The target is the 60S ribosomal protein L31 from Basidiomycota, a component of the large ribosomal subunit.

Target sequence: MAPTPKQGSKKRVRTALKDVVTREYTVHLQKFVRDKQFKKRTPTAIKGIILFAQRHMGTKDVRIDPKLNEAVWAKGVRYPPRRIRIRLERKRNDDEDAKEKLYTYATHVAGITNFHGLENEVIDAE

The starting design is a 64-residue minibinder: GLEDLKVKGYVYLGSERVGDYTLYFFYNPKTNRYISFPIPDKNESEIIKELEKRVEEYVKKLEQ

Backbone model:
Amino acid sequence: MAPTPKQGSKKRVRTALKDVVTREYTVHLQKFVRDKQFKKRTPTAIKGIILFAQRHMGTKDVRIDPKLNEAVWAKGVRYPPRRIRIRLERKRNDDEDAKEKLYTYATHVAGITNFHGLENEVIDAE
Amino acid sequence: GLEDLKVKGYVYLGSERVGDYTLYFFYNPKTNRYISFPIPDKNESEIIKELEKRVEEYVKKLEQ
Repeated sequence: MAPTPKQGSKKRVRTALKDVVTREYTVHLQKFVRDKQFKKRTPTAIKGIILFAQRHMGTKDVRIDPKLNEAVWAKGVRYPPRRIRIRLERKRNDDEDAKEKLYTYATHVAGITNFHGLENEVIDAE
Repeated sequence: GLEDLKVKGYVYLGSERVGDYTLYFFYNPKTNRYISFPIPDKNESEIIKELEKRVEEYVKKLEQ
């Protein structure tokens, strides 16, 4: 039986059972790209999503779902969306060669027409 | 090598570092579409294998 980490709340139940965590965020891509040349804007938006996920999910390994990649690239290299709603799911990495035990999988949350009032949310895998 | 990599019509364009990993870009001139894949630092042969897998999976999803 593996030892559990020490923390001062109900985290033990969630941490021991929930290395897999799902969170949704609205990412302001415009702030990453406003100063970039046109041909670098969408790549910079992708870079911004990755850095955001690393910070908020605590993993270095971030993977982008094809649908999210498509949504960001939909208007070409010059015109990424100003904001995008993403779902970040932290998953176990079963690759024996992996340096990290966890990775974050980023997916697109489609159908959002009004980003006002959409804050960061935690969606448990339960 | 990596500069010669083509998978399912997508041609390697280059990469950009993002913290501890590298973002790889591909372009399909037939569809005028770009895709990108972030991969943690690995040796080049492992990176090429991973990119081939990810591009193929992406294209397979598009064929649906």

Structures and outcomes alike are computed, with each effect coming from a comparison of predicted interfaces and none from measurement.

The binder meets the target with three strands and a helix. Its Val18, Leu23, Phe25 and Pro38 cover a helical stretch of the target that includes Pro43, Ile46, Lys47, Ile50 and Leu51. Binder Phe25 and Tyr34 touch target Trp73, and Ser36 hydrogen-bonds to target Asn69. On the binder's helix, Tyr58 and Lys61 rest against target Pro66, while Arg54 lies near the like-charged target Arg63. Salt bridges join binder Glu16, Asp20 and Arg33 to target Lys47, Lys60 and Glu70, respectively.

Each step edits the template, meaning the best design so far, and is compared with it.

## Step 1: positions 16 and 23

Methionine in place of Glu16, with isoleucine in place of Leu23, is predicted to be beneficial. On the first strand, Met16 trades a salt bridge to target Lys47 for packing against target Pro43, Thr44 and Lys47. On the second, Ile23 keeps leucine's contacts with target Ile46, Lys47 and Ile50. Broader nonpolar coverage may explain the gain, though the edits are not separated. Both enter the template.

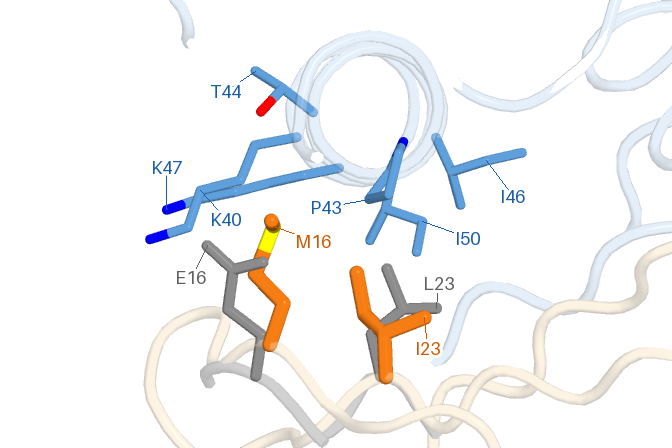
Methionine at 16 and isoleucine at 23 near target Pro43, Lys47 and Ile50, with old side chains gray, new ones orange and target residues blue. Here and below, any dashes link polar atoms that lie close in one sampled model; a bond that most other predictions lack is treated as absent in the text.

## Step 2: positions 16, 25, 38 and 58

Phenylalanine in place of Met16, lysine in place of Phe25, serine in place of Pro38 and phenylalanine in place of Tyr58 are predicted to be strongly deleterious. No reliable placement emerges. Putting a charge where Phe25 meets target Pro43 and Trp73 is one plausible cause, but the edits share the blame. The template stays.

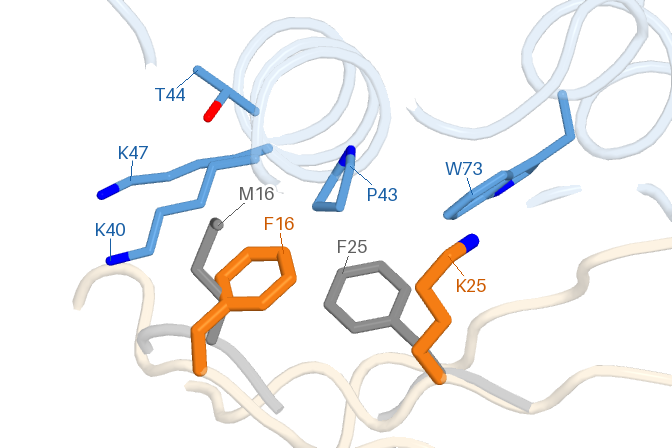
Lysine at 25 and phenylalanine at 16, laid onto the earlier pose near target Pro43, Lys47 and Trp73.

## Step 3: positions 2, 38, 46 and 61

With isoleucine in place of Leu2, leucine in place of Pro38, lysine in place of Glu46 and leucine in place of Lys61, the design is predicted to bind more tightly. Leu38, on the third strand, keeps target Ile50 and also reaches Val62. Leu61 offers target Pro66 an uncharged partner, while binder positions 2 and 46 make no lasting contact. Better hydrophobic packing is a reasonable inference, and all four edits carry forward.

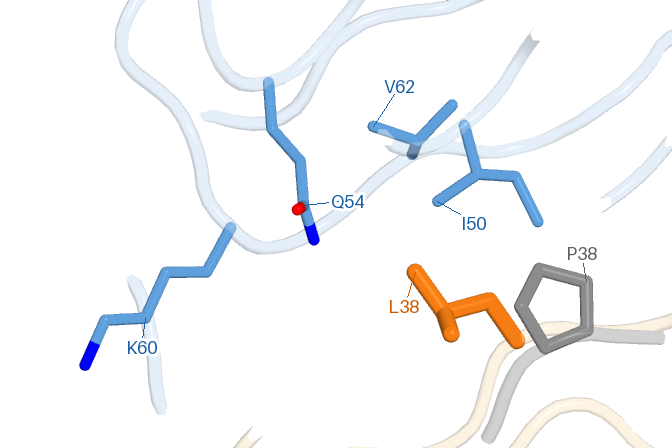
Leucine at 38 beside target Ile50 and Val62.

## Step 4: position 36

Proline in place of Ser36 is predicted to be neutral. The third-strand serine hydrogen-bonds to target Asn69 and Trp73 and touches Ile46. Proline, with neither hydroxyl nor backbone NH, simply rests against target Ile46 and Asn69. Packing may offset the lost bonds. The template keeps serine.

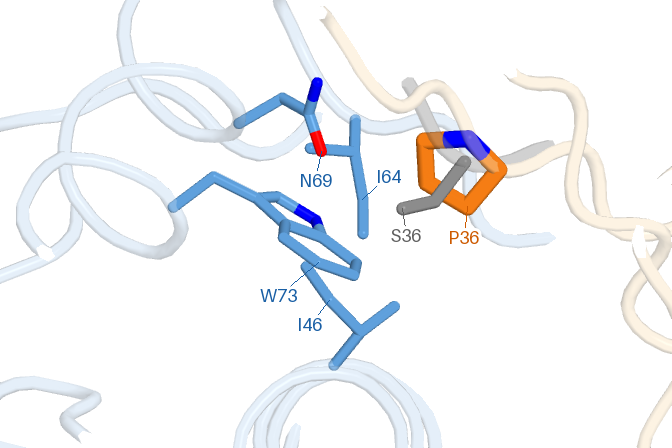
Proline at 36 among target Ile46, Asn69 and Trp73.

## Step 5: positions 18 and 54

Given proline in place of Val18 and aspartate in place of Arg54, the design is predicted to bind far more weakly. Its position on the target becomes uncertain. Aspartate might be expected to suit target Arg63, but proline could disrupt the first strand where valine meets target Lys47. Neither edit is isolated, and neither is kept.

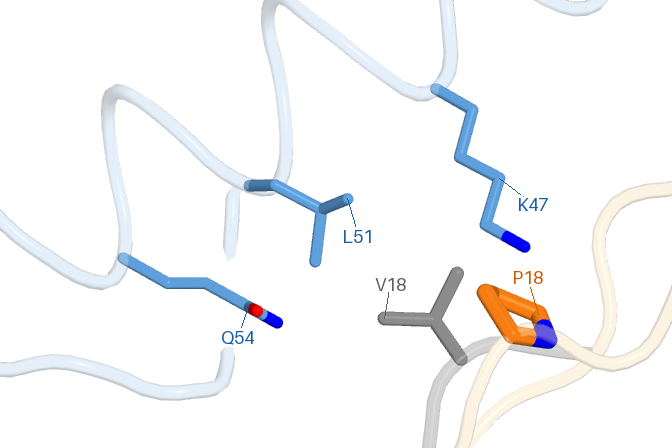
Proline at 18, overlaid on the earlier pose beside target Lys47 and Leu51.

## Step 6: position 25

Methionine in place of Phe25 is predicted to be deleterious. The second-strand phenylalanine spans target Pro43, Ile46 and Trp73, whereas methionine loses Ile46. A broad, rigid ring probably fills this space better than a flexible chain. Phenylalanine stays.

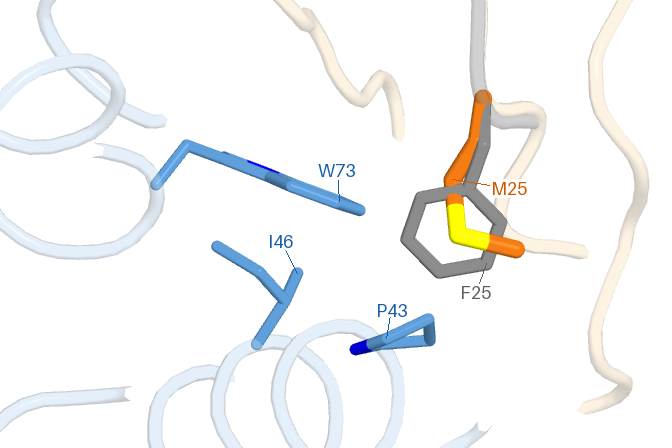
Methionine at 25 with target Pro43, Ile46 and Trp73.

## Step 7: positions 23, 25, 33 and 36

Tryptophan in place of Ile23, isoleucine in place of Phe25, asparagine in place of Arg33 and alanine in place of Ser36 are predicted to be highly deleterious. No dependable complex forms in the prediction. The set adds bulk beside target Lys47 and Ile50, removes the ring at binder position 25 and drops polar groups that bond to target Glu70 and Asn69. Any of these could matter, and the template is unchanged.

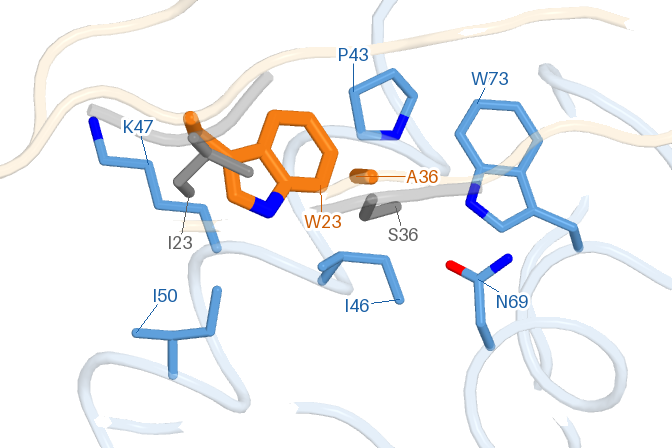
Tryptophan at 23 and alanine at 36 near target Ile46, Lys47, Ile50 and Asn69.

## Step 8: position 14

Phenylalanine in place of Gly14 is predicted to be beneficial. Glycine makes no consistent contact, whereas the ring extends from the first strand onto target Pro43. Aromatic faces pair well with proline, which likely explains a gain that comes even as binder Ser36 loses its hydrogen bonds. Phe14 joins the template.

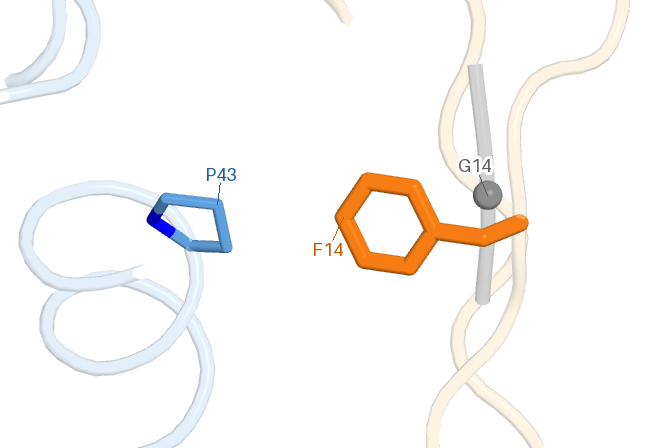
Phenylalanine at 14 beside target Pro43.

## Step 9: positions 18, 21, 33 and 54

The design carrying arginine in place of Val18, leucine in place of Tyr21, phenylalanine in place of Arg33 and glutamine in place of Arg54 is predicted to bind much more weakly. It finds no convincing seat. Arg18 could repel target Lys47, and leucine may cover target Lys60 and Asp61 less well than the second-strand tyrosine. The cause is unresolved, and the edits are dropped.

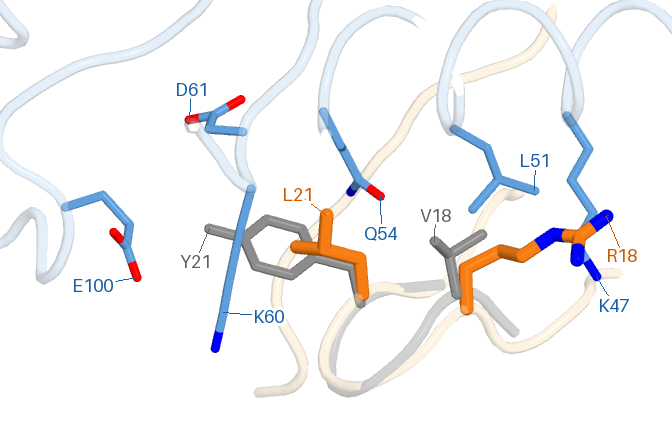
Arginine at 18 and leucine at 21, superposed on the earlier pose near target Lys47, Lys60 and Asp61.

## Step 10: positions 14, 21, 23 and 54

Leucine in place of Phe14, glutamine in place of Tyr21, phenylalanine in place of Ile23 and tyrosine in place of Arg54 are predicted to be severely deleterious. The binding arrangement is again uncertain. Rings disappear beside target Pro43 and Lys60, while another may crowd target Ile50. No single edit can be blamed, and the template stands.

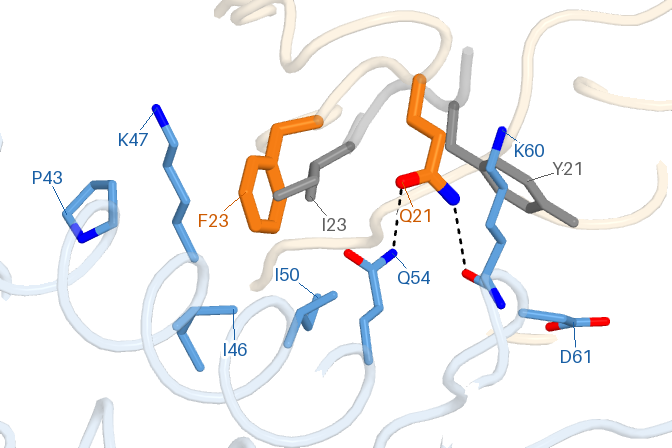
Phenylalanine at 23 and glutamine at 21 near target Lys47, Ile50, Lys60 and Asp61.

## Step 11: position 36

On the current template, proline in place of Ser36 is predicted to be neutral. Serine now only grazes target Ile46 and Asn69. Proline sits more firmly against both, but binder Tyr58 loses its hydrogen bond to target Glu70, so the effects may cancel. Serine remains.

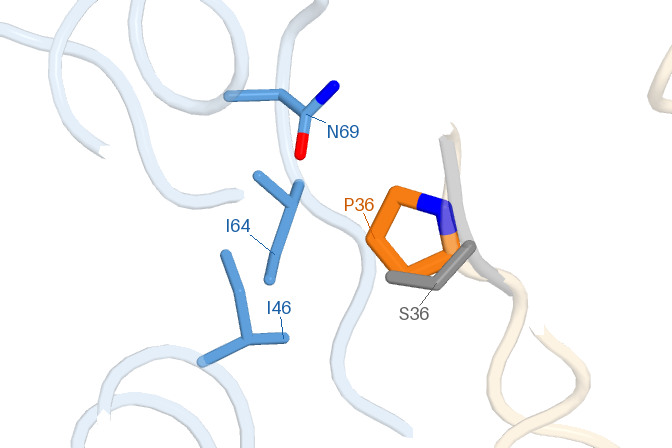
Proline at 36 with target Ile46, Ile64 and Asn69.

## Step 12: positions 21, 38, 54 and 62

With leucine in place of Tyr21, tyrosine in place of Leu38, asparagine in place of Arg54 and glutamine in place of Leu62, the design is predicted to bind far more weakly. Leu21 loses target Asp61. Tyr38 leaves target Val62 for Asp61 and hydrogen-bonds to Gln54 and the Lys60 backbone. Asn54 makes no stable contact, and Gln62 hydrogen-bonds to target Glu70. The new bonds may not repay the lost packing, though the contacts hardly explain so large a drop. Nothing is kept.

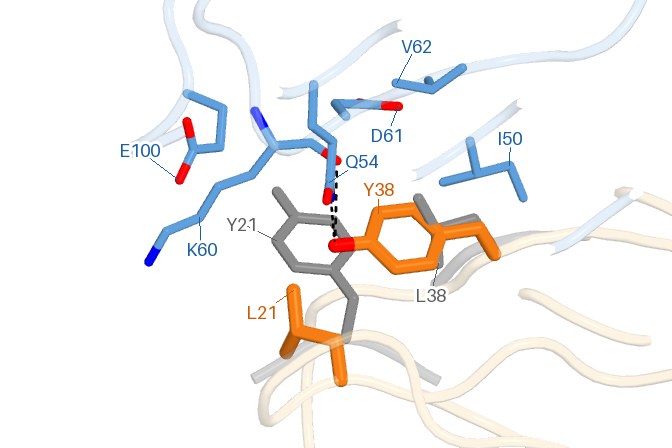
Tyrosine at 38 and leucine at 21 near target Ile50, Gln54, Lys60 and Val62.

## Step 13: position 20

Tryptophan in place of Asp20 is predicted to be neutral. This loop position gives up its salt bridge to target Lys60 and finds no regular partner, while binder Asp41 gains a backbone hydrogen bond to target Lys99. The bridge appears dispensable, but the template retains aspartate.

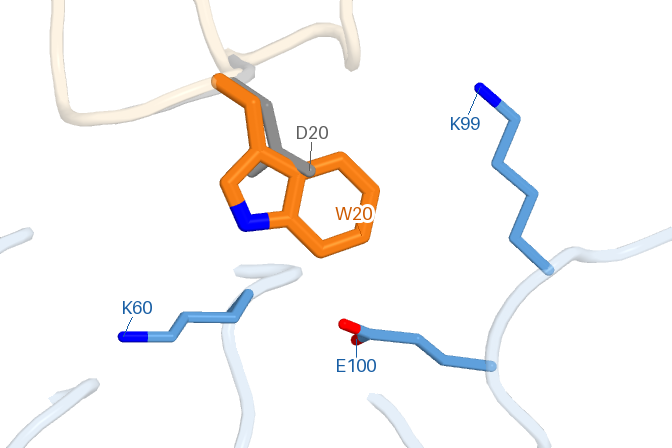
Tryptophan at 20 near target Lys60, Lys99 and Glu100.

## Step 14: position 23

Tyrosine in place of Ile23 is predicted to be strongly deleterious. Isoleucine touches target Lys47 and Ile50. Tyrosine keeps only Ile50, and binder Phe25 loses target Ile46. The site probably lacks room for a ring, consistent with the earlier sets containing tryptophan or phenylalanine here. Isoleucine stays.

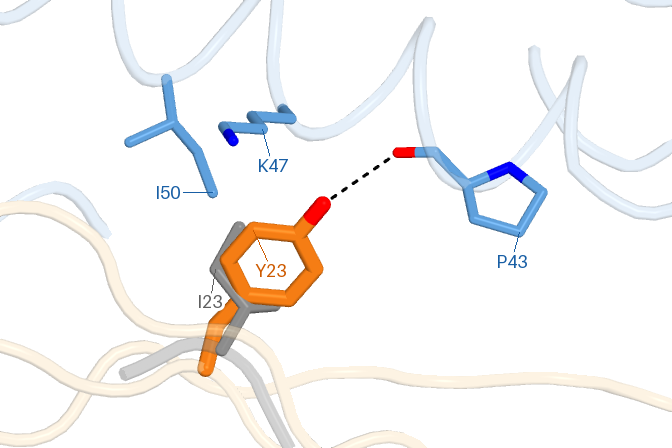
Tyrosine at 23 beside target Pro43, Lys47 and Ile50.

## Step 15: positions 14, 18, 25 and 33

Tryptophan in place of Phe14, isoleucine in place of Val18, tyrosine in place of Phe25 and serine in place of Arg33 are together predicted to be neutral. Trp14 still covers target Pro43, and Ile18 extends to target Ile50 and Leu51. Tyr25 preserves the ring's contacts and hydrogen-bonds to the target Pro43 backbone. Ser33 forfeits the bridge to target Glu70. These changes may be individually minor or may offset one another. The template holds.

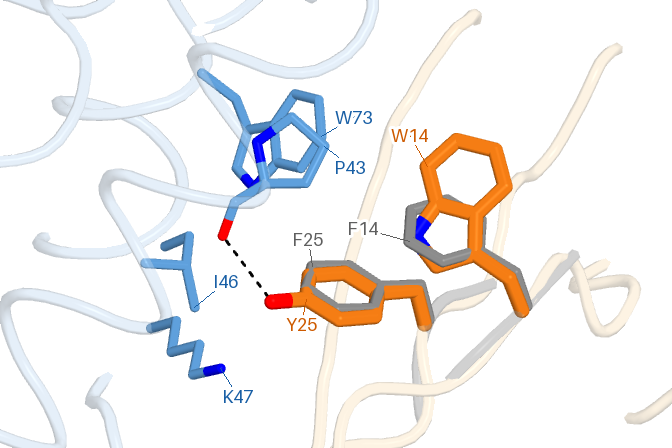
Tyrosine at 25 and tryptophan at 14 near target Pro43, Ile46 and Trp73.

## Step 16: position 36

With leucine in place of Ser36, the design is predicted to bind much more weakly. Serine only brushes target Ile46 and Asn69, while leucine meets both and Ile64 as well. Binder Tyr58 loses its bond to target Glu70. The contacts do not explain the size of the loss, but since compact proline is tolerated, leucine may wedge the surfaces apart. The edit is discarded.

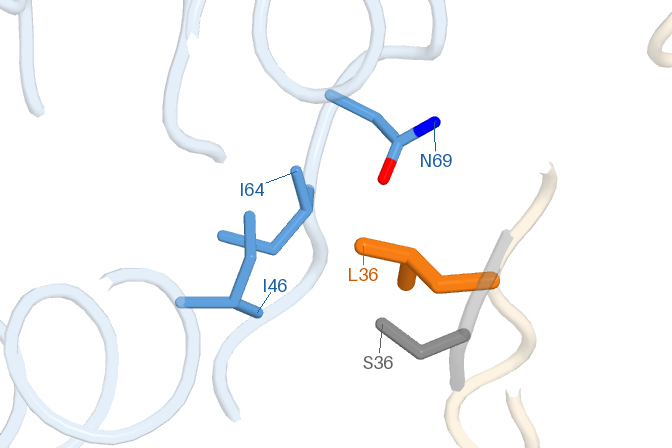
Leucine at 36 among target Ile46, Ile64 and Asn69.

## Step 17: positions 34, 36, 42 and 63

Arginine in place of Tyr34, proline in place of Ser36, glycine in place of Lys42 and glutamine in place of Glu63 are predicted to be beneficial. On the third strand, Arg34 preserves tyrosine's backbone hydrogen bond to target Asn69 and its contact with Trp73. Pro36 nestles against target Ile46, Ile64 and Asn69. Binder positions 42 and 63 have no persistent target partners. Proline alone is neutral, so the gain seems to depend on the accompanying edits. All four enter the template.

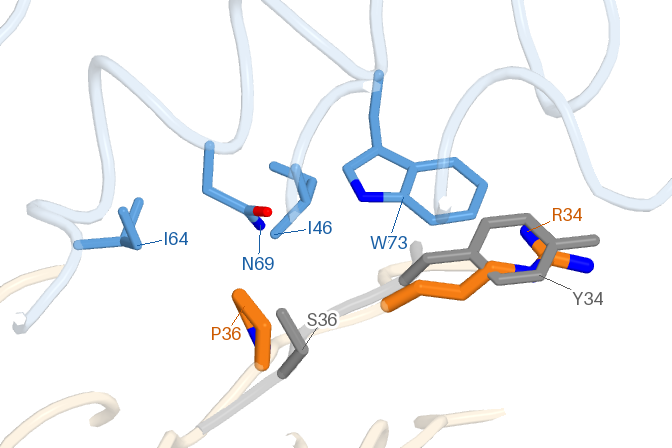
Arginine at 34 and proline at 36 with target Ile46, Ile64, Asn69 and Trp73.

## Step 18: positions 33, 45, 50 and 62

Combining aspartate in place of Arg33, glutamate in place of Ser45, leucine in place of Glu50 and methionine in place of Leu62 gives a design predicted to bind more tightly. Asp33 abandons the bridge to target Glu70. On the binder's helix, Glu45 makes no lasting contact, Met62 keeps target Pro66 and Leu50 lightly touches target Asp95. Binder Lys53 and Arg54 now form salt bridges to that aspartate, perhaps because a nearby negative charge is gone from position 50. The edits are kept as a group.

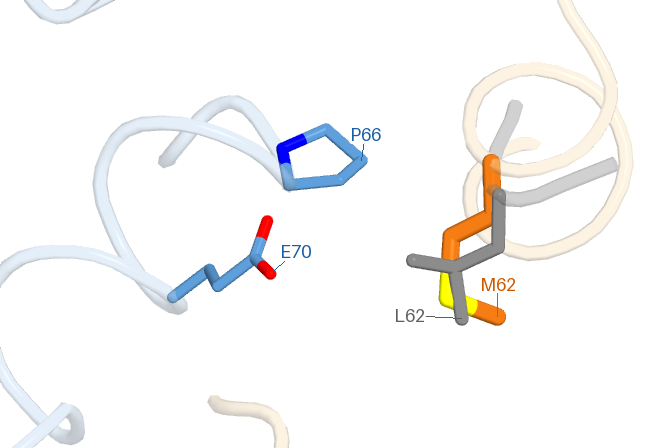
Methionine at 62 near target Pro66 and Glu70.

## The resulting design

The design from step 18 is the best overall, predicted to bind far more tightly than the start and with a confidently modelled interface.

Final sequence: GIEDLKVKGYVYLFSMRVGDYTIYFFYNPKTNDRIPFLIPDGNEEKIIKLLEKRVEEYVKLMQQ

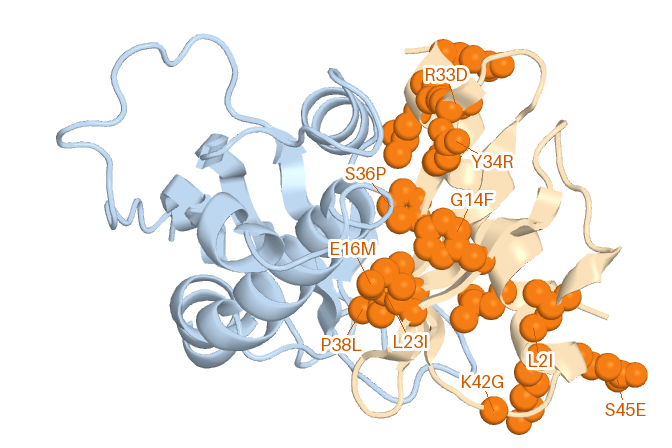
The whole final complex, with the target pale blue, the binder pale orange and side chains that differ from the start as orange spheres.

## What this target wants

The predictions favor close, largely nonpolar coverage of the target helix carrying Pro43, Ile46, Lys47 and Ile50. Single edits give the clearest evidence: a ring at binder position 14 over target Pro43, a ring at 25 spanning target Pro43, Ile46 and Trp73, and a branched aliphatic residue at 23. Binder position 36 suits something compact, such as serine or proline.

With less certainty, since the evidence comes from grouped edits, the predictions favor methionine at binder position 16, valine or isoleucine at 18, tyrosine at 21 and leucine at 38. On the binder's helix, Tyr58, Leu61 and Met62 surround target Pro66, while Lys53 and Arg54 complement target Asp95. The salt bridges from binder positions 16, 20 and 33 appear expendable.

The edits to avoid are an aromatic residue at 23, leucine at 36 and loss of the ring at 25. Proline or arginine at 18 and replacements for Tyr21 or Arg54 are also suspect, though never tested alone. Extra contacts do not by themselves improve predicted binding, so each side chain should match the space the target offers.